# Side-chain replacements in a minibinder against a MerR family regulator

The binder covered a mostly helical surface of a MerR family transcriptional regulator from Burkholderiales. There, arginines and a glutamate lay alongside methionine and tyrosine side chains, bordered by a short loop leading into another helix.

Target sequence: MRIGELARRTGVSERMLRYYENEGLLNPRRTDSGYREYGSDEVDAAQRIRTLSAAGLKISSIRLLLPCVLGEKPVFHPCVEARALLRGEVEKLDVRLRELSETREVVARLLNAVDTNETLAL

Starting binder, 66 residues: NNQQQQFLGQYGGEAREIFQQMFDEASQMNASDEEMERLLRFEFEEEGIDDEEAFEAFLAIMRAMQ

The two are predicted to dock like this:
Amino acid sequence: MRIGELARRTGVSERMLRYYENEGLLNPRRTDSGYREYGSDEVDAAQRIRTLSAAGLKISSIRLLLPCVLGEKPVFHPCVEARALLRGEVEKLDVRLRELSETREVVARLLNAVDTNETLAL
Amino acid sequence: NNQQQQFLGQYGGEAREIFQQMFDEASQMNASDEEMERLLRFEFEEEGIDDEEAFEAFLAIMRAMQ
């Protein structure tokens, strides 16, 4: 398939797909006419890149992880670094979740105080 | 974002739409300063935009949003 169909199937813009190729994350074949040709492997790669990017991973992290999530043979054997990276990302997310939860609790207490006072003032 | 809207206000028509698309795409990335600069250089080259002042302004806005 051509880049336009890949963009439609994956929800990744053509510009971003070309950027991913420039960064080595996609390696489409070239036709005899020089056009990019994308197959099912490139659809899978682009969808994985989108998922990892949406999770907040940097391009350098995606580059490390992508072979591991696309490979059939020992996903974690060549990917010791990927395990450490993912553990670190989970830890960062746990910190952010805790901070967000604490903020929510503060706002909820303020809301309750305002509701009590607003009721009495009316 | 107010800085983004002021930047876009300098442009109309297709140019404004292209910059809006670039903002949307870049804002969906978690990128280091270097990754952001690489992306924006690539996008300006792809669109044929040869305006270093616009590039620096765009880059500064995106870094402030990270």
């Amino acid at each position: 398939m051509r880049i336009g169909e890949l963009a439609r199937r994956t929800g990744v813009s053509e510009r971003m797909l070309r950027y991913y190729e420039n960064e080595g994350l996609l390696n489409p074949r070239r036709t005899d006419s020089g056009y990019r040709e994308y197959g099912s492997d490139e659809v899978d790669a682009a969808q994985r890149i989108r998922t990892l990017s949406a999770a907040g991973l940097k391009i350098s992290s995606i580059r490390l992880l992508l072979p591991c999530v696309l490979g059939e043979k020992p996903v974690f054997h060549p990917c010791v670094e990927a395990r450490a990276l993912l553990r670190g990302e989970v830890e960062k997310l746990d910190v952010r979740l805790r901070e967000l939860s604490e903020t929510r609790e503060v706002v909820a207490r303020l809301l309750n105080a305002v509701d009590t006072n607003e009721t009495l003032a009316l | 974002n107010n800085q983004q809207q002021q930047f876009l206000g300098q442009y109309g028509g297709e140019a404004r739409e292209i910059f809006q698309q670039m903002f949307d795409e870049a804002s969906q990335m978690n990128a280091s300063d270097e990754e952001m600069e690489r992306l924006l250089r690539f996008e300006f080259e792809e669109e044929g935009i040869d305006d270093e002042e616009a590039f620096e302004a765009f880059l500064a806005i995106m870094r402030a949003m990270q």

All structures and outcomes described here were computed, and none was checked by experiment.

In the starting model, the binder's second helix reached target Ser13, Arg15 and Met16. Its third helix lay across the target's Arg15 to Glu23 stretch and extended to Ser60, while the connecting loop met target Gly56 and Ile59. Each candidate was made from the running best and compared with it. Replacements always refer to the binder.

## The second and third helices and their connecting loop

Glu25 to Lys with Asn30 to His scored far below the starting design. In the second helix, Glu25 had hydrogen-bonded to target Ser13, formed a salt bridge with Arg15 and rested against Met16. In the loop, Asn30 had bonded to the backbone of target Gly56. The candidate could not be placed reliably, so its contacts were unknown, although a lysine beside that arginine would plausibly be repelled.

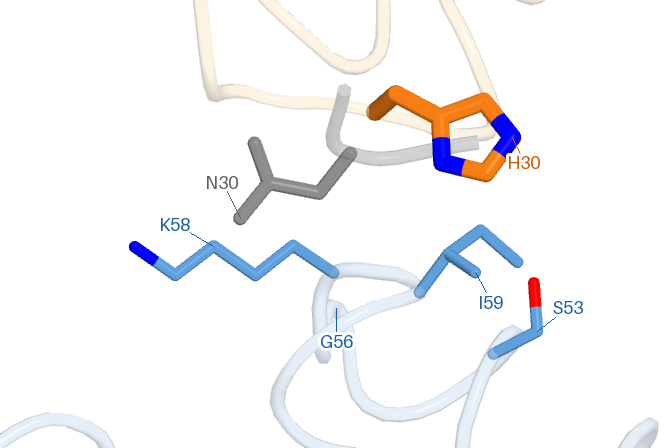
Asn30 to His near target Ser53, Gly56, Lys58 and Ile59, with the old side chain gray, the new one orange and target residues blue. Throughout, dashed lines are the polar contacts of just the one model drawn; the text counts only contacts that most of the models share.

Gln21 to Tyr, Glu35 to Arg and Arg38 to Leu were together predicted to weaken binding greatly. Gln21 had only grazed target Arg15. In the third helix, Glu35 had accepted a hydrogen bond from the backbone of target Ser60, and Arg38 had paired with target Glu23. No dependable complex emerged, but neither new side chain on that helix could have filled its predecessor's role.

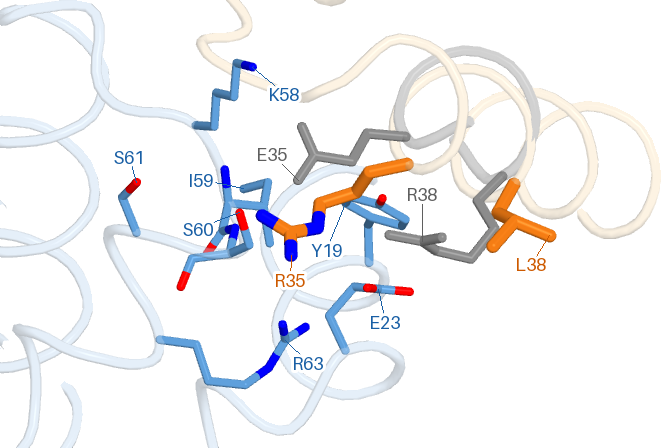
Glu35 to Arg and Arg38 to Leu, overlaid on the earlier pose, near target Tyr19, Glu23, Ser60 and Arg63.

Ile18 to Glu, Glu25 to Asp and Glu47 to Asp were predicted to be tolerated, scoring about level with the starting design, which remained the running best. Position 18 lost a marginal contact with target Arg15. Asp25 retained target Ser13 and Met16 but not the bridge to Arg15, whereas Asp47, in the third helix, kept its own bridge to that arginine. Shorter acids thus appeared able to do much of the same work.

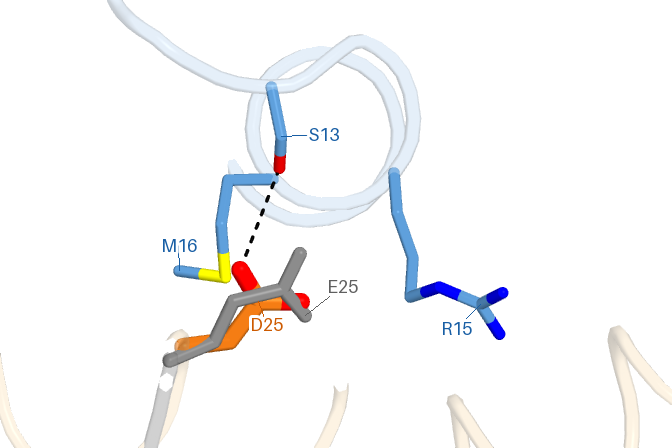
Glu25 to Asp beside target Ser13, Arg15 and Met16.

With Gln21 to Lys, Asn30 to Asp and Phe42 to Trp, predicted affinity decreased sharply. Phe42 had lain against target Arg18, Tyr19 and Asn22, and the new binding mode was uncertain. Positive charge near target Arg15, loss of the Asn30 amide as a hydrogen-bond donor, or the larger ring could each have contributed.

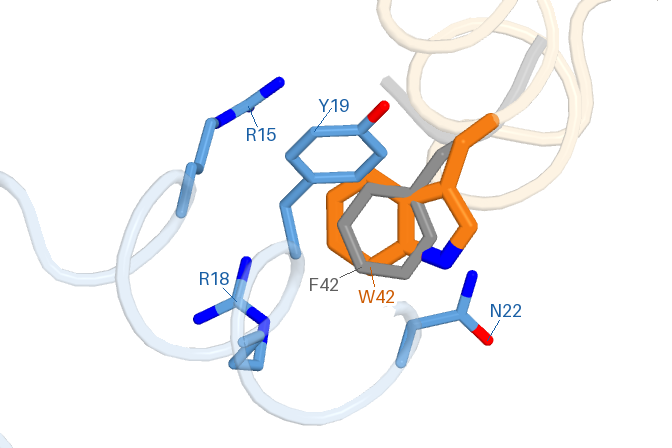
Phe42 to Trp among target Arg15, Arg18, Tyr19 and Asn22.

The combination of Gln21 to Phe, Glu25 to Met and Glu46 to Ala was computed to be highly unfavorable. It removed the carboxylates through which Glu25 had paired with target Arg15 and Glu46 with target Arg18. The model settled on no clear pose, but nonpolar side chains would be poor substitutes opposite these charges.

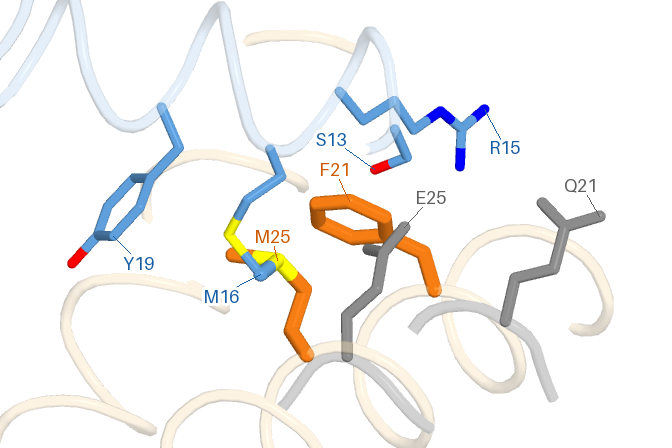
Glu25 to Met and Gln21 to Phe near target Ser13, Arg15, Met16 and Tyr19.

## The third helix opposite target Ser60 and Glu23

Glu35 to Tyr with Arg38 to Asn was predicted to be severely damaging, and yielded no trustworthy pose. Tyrosine is a bulky, weaker partner for the backbone of target Ser60, while asparagine is short and cannot form a salt bridge with target Glu23. The effects could not be separated.

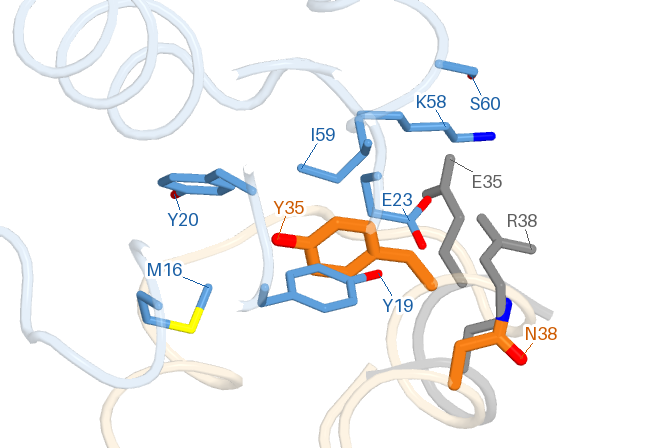
Glu35 to Tyr and Arg38 to Asn, overlaid on the earlier pose, near target Tyr19, Glu23, Ile59 and Ser60.

Glu25 to Ala, Glu35 to Tyr and Arg38 to Gln also scored far below the running best, still the starting design. Placement was again unreliable. Glutamine offered more reach toward target Glu23 than asparagine but no charge, and alanine gave up the polar links to target Ser13 and Arg15.

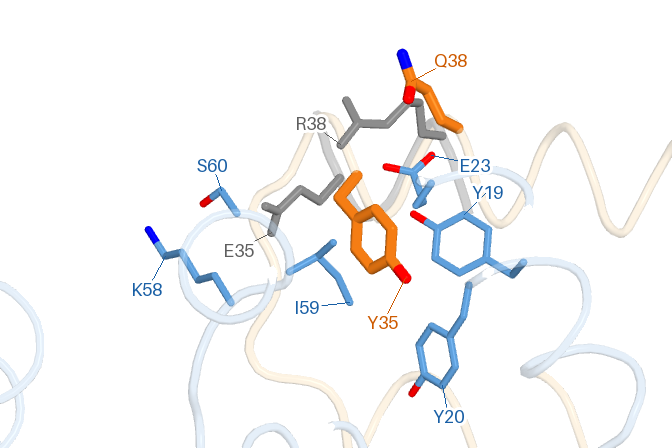
Glu35 to Tyr and Arg38 to Gln, overlaid on the earlier pose, near target Tyr19, Tyr20, Glu23 and Ser60.

## Around the target arginines and the Ser53 to Ser60 segment

Gln21 to Glu, Glu25 to Asp and Met29 to Val were predicted to strengthen binding greatly, and this candidate became the running best. Glu21 turned a glancing contact into a salt bridge with target Arg15. Asp25 now bridged to that arginine too, while holding target Ser13 and Met16. Val29 gave up methionine's packing against target Ile59 and only brushed Met16, Tyr20 and Ser53.

Nearby, the backbone of binder Gln28 bonded to target Ser53. Binder Asn30 switched its hydrogen bond from the backbone of target Gly56 to that of Ser53, and gained a main-chain bond with Ile59. Both the added charge and a reseated loop may have helped.

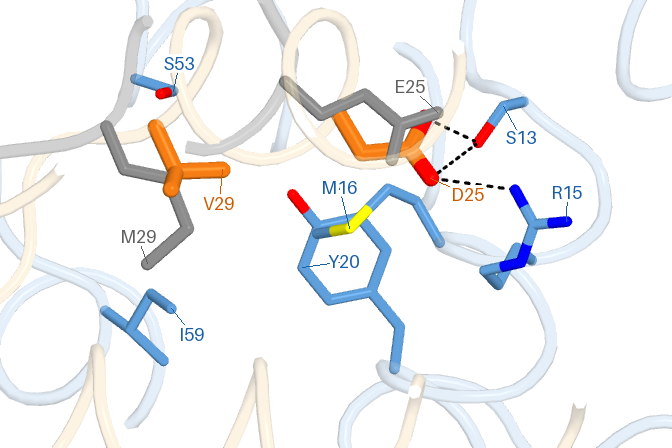
Glu25 to Asp and Met29 to Val near target Ser13, Arg15, Met16, Tyr20, Ser53 and Ile59.

Predicted affinity decreased with Gln28 to Met, Glu35 to Ser and Glu46 to Asp. Met28, on the second helix, lost the bond to target Ser53, and the short Ser35 no longer bonded to target Ser60. Binder Asn30 returned to target Gly56, losing its bonds with Ser53 and Ile59. Since Asp46 preserved the bridge to target Arg18, the cost probably arose around the loop and position 35.

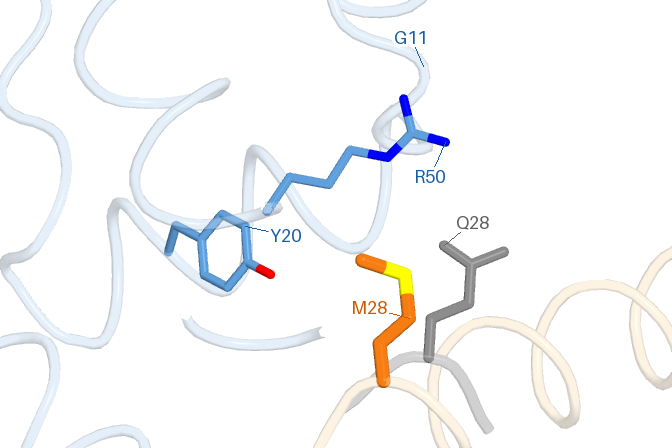
Gln28 to Met near target Gly11, Tyr20 and Arg50.

Asp25 to Glu, Phe42 to Leu and Glu46 to Gln were predicted to weaken binding substantially. Glu25 and Leu42 kept their predecessors' partners, but neutral Gln46 merely lay against target Arg18. Binder Glu47 also lost its bridge to target Arg15, and the main-chain bonds from Gln28 to target Ser53 and Asn30 to target Ile59 disappeared. New packing by binder Met22 and Val29 apparently did not compensate.

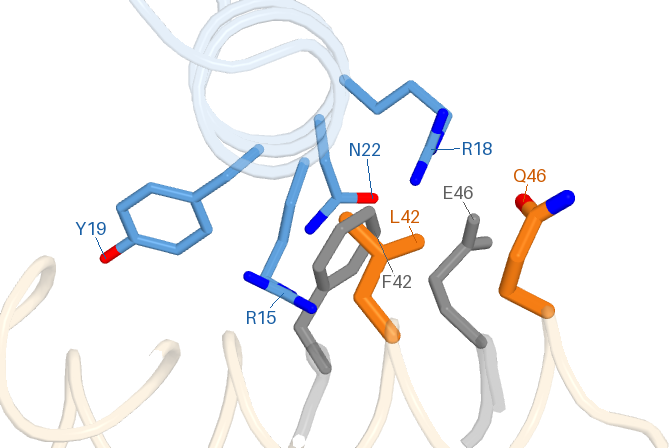
Phe42 to Leu and Glu46 to Gln beside target Arg15, Arg18, Tyr19 and Asn22.

Asn30 to Val with Phe58 to Met scored above the running best and replaced it. Valine surrendered the hydrogen bond to target Ser53, yet still nestled against Gly56 and Lys58 and kept the main-chain bond with Ile59. A polar side chain was therefore dispensable here. Binder position 58, in the fourth helix, made no persistent target contact before or after, and the contacts did not explain the gain.

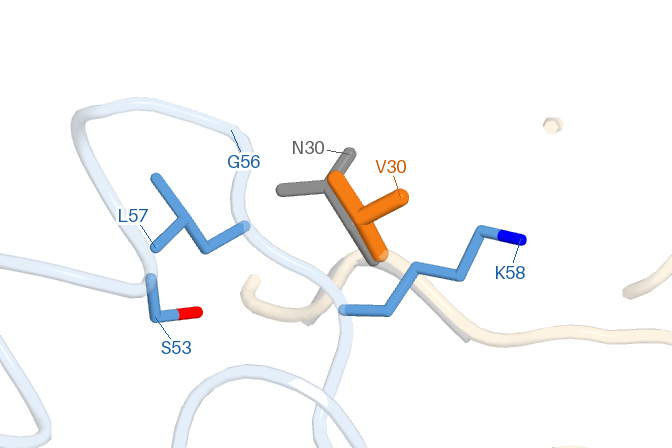
Asn30 to Val beside target Ser53, Gly56, Leu57 and Lys58.

Glu21 to Lys, Ser32 to Met and Glu35 to Lys were computed to be strongly unfavorable. Glu21 had bridged to target Arg15, Glu35 had bonded to both backbone and side chain of target Ser60, and loop residue Ser32 had only skimmed target Lys58. No credible pose was obtained, consistent with charge reversals facing a largely basic surface.

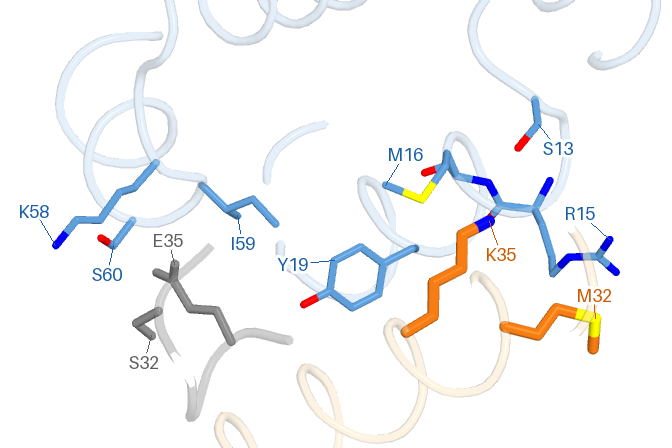
Glu35 to Lys and Ser32 to Met, overlaid on the earlier pose, near target Tyr19, Lys58, Ile59 and Ser60.

Gln5 to Glu, Ala15 to Glu and Glu43 to Met were predicted to be advantageous, and all were carried forward. Glu43, in the third helix, had by then acquired a salt bridge with target Arg15; methionine kept only the packing. Binder Glu46 added packing against target Arg18, while Gln28 lost a hydrogen bond to target Arg50. Other acids already surrounded Arg15, so a nonpolar neighbor may have suited it. The new glutamates in the first and second helices made no lasting target contact, although their charge could have acted at a distance.

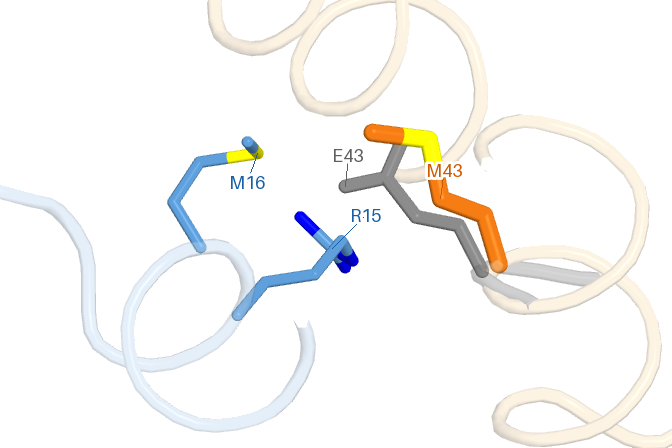
Glu43 to Met beside target Arg15 and Met16.

The candidate carrying Ala31 to Arg, Glu46 to Tyr and Glu47 to Asp scored below the new running best. Tyr46 lay against target Arg15 and Arg18 but forfeited the bridge to Arg18, while Asp47 retained its bridge to Arg15. Arg31, like alanine, scarcely met target Lys58, yet neighboring Val30 lost its contacts with target Lys58 and Ile59, and Gln28 its bond to target Ser53. The missing charge pair and the loosened loop were both plausible causes.

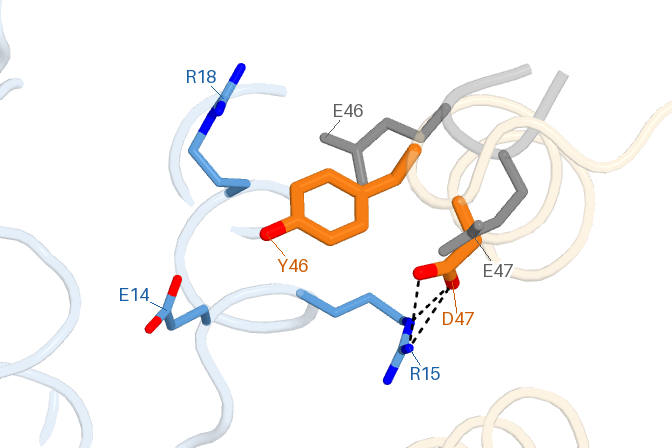
Glu46 to Tyr and Glu47 to Asp near target Glu14, Arg15 and Arg18.

Glu21 to Arg, Val30 to Ile and Phe42 to Tyr decreased predicted affinity. Ile30 and Tyr42 kept the existing contacts, whereas Arg21 lost the bridge to target Arg15. Binder Glu46 picked up a bridge to that arginine but lost its packing against target Arg18. The charge reversal was the likeliest cause, although it was not tested alone.

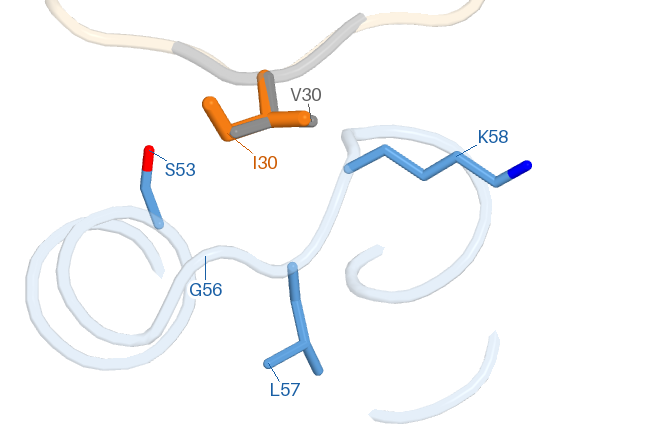
Val30 to Ile beside target Ser53, Gly56, Leu57 and Lys58.

## The third helix over target Met16 and Tyr19

Arg38 to Gln with Leu39 to Glu was predicted to be highly damaging, and the complex could not be modelled with confidence. Arg38 had bridged to target Glu23, despite lying near the like charge of target Arg63. Leu39 had covered target Met16 and Tyr19, where a carboxylate would probably be costly to bury.

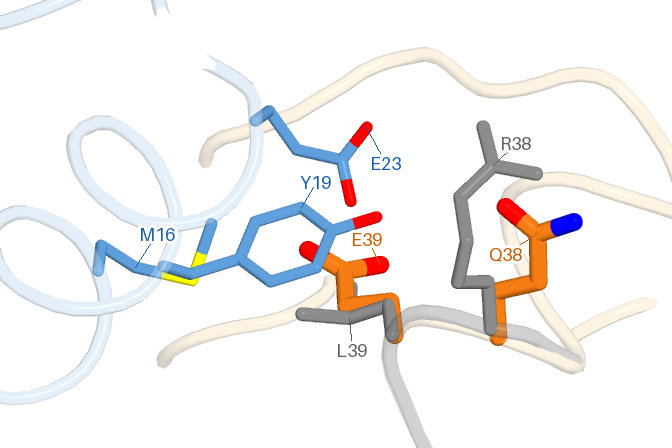
Leu39 to Glu and Arg38 to Gln near target Met16, Tyr19 and Glu23.

## What the predictions favor at this surface

The best design overall carried Gln5 to Glu, Ala15 to Glu, Gln21 to Glu, Glu25 to Asp, Met29 to Val, Asn30 to Val, Glu43 to Met and Phe58 to Met. It scored far above the starting design, with a confidently predicted interface.

Final binder: NNQQEQFLGQYGGEEREIFQEMFDDASQVVASDEEMERLLRFMFEEEGIDDEEAFEAMLAIMRAMQ

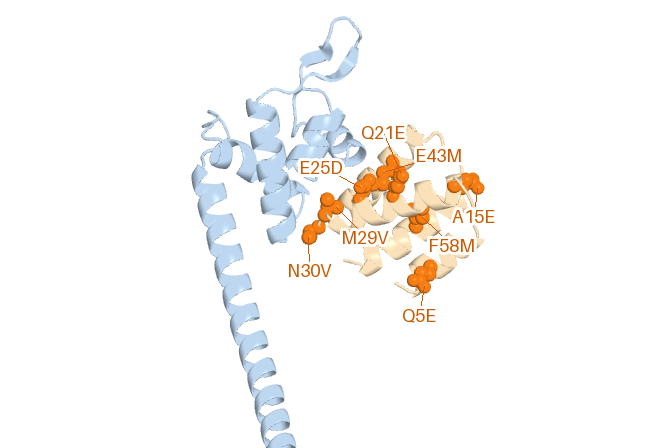
The final complex, with the target pale blue, the binder pale orange and side chains that differ from the start as orange spheres.

Because replacements were always made in groups, individual preferences remained inferences. The predictions favored acids at binder positions 21, 25 and 47 around target Arg15, and at 46 opposite Arg18. They also favored binder Glu35 at target Ser60 and Arg38 at target Glu23. Nonpolar packing came from binder Leu39 on target Met16 and Tyr19, Phe42 on Arg18, Tyr19 and Asn22, and Met43 on Arg15. Compact valines at binder positions 29 and 30 accompanied main-chain bonds from Gln28 to target Ser53 and Val30 to target Ile59.

The predictions argued against positive charge at binder positions 21, 25 and 35, neutral side chains at 25, 35, 38 and 46, an acid at 39, and changes that loosened the loop's backbone contacts with the target.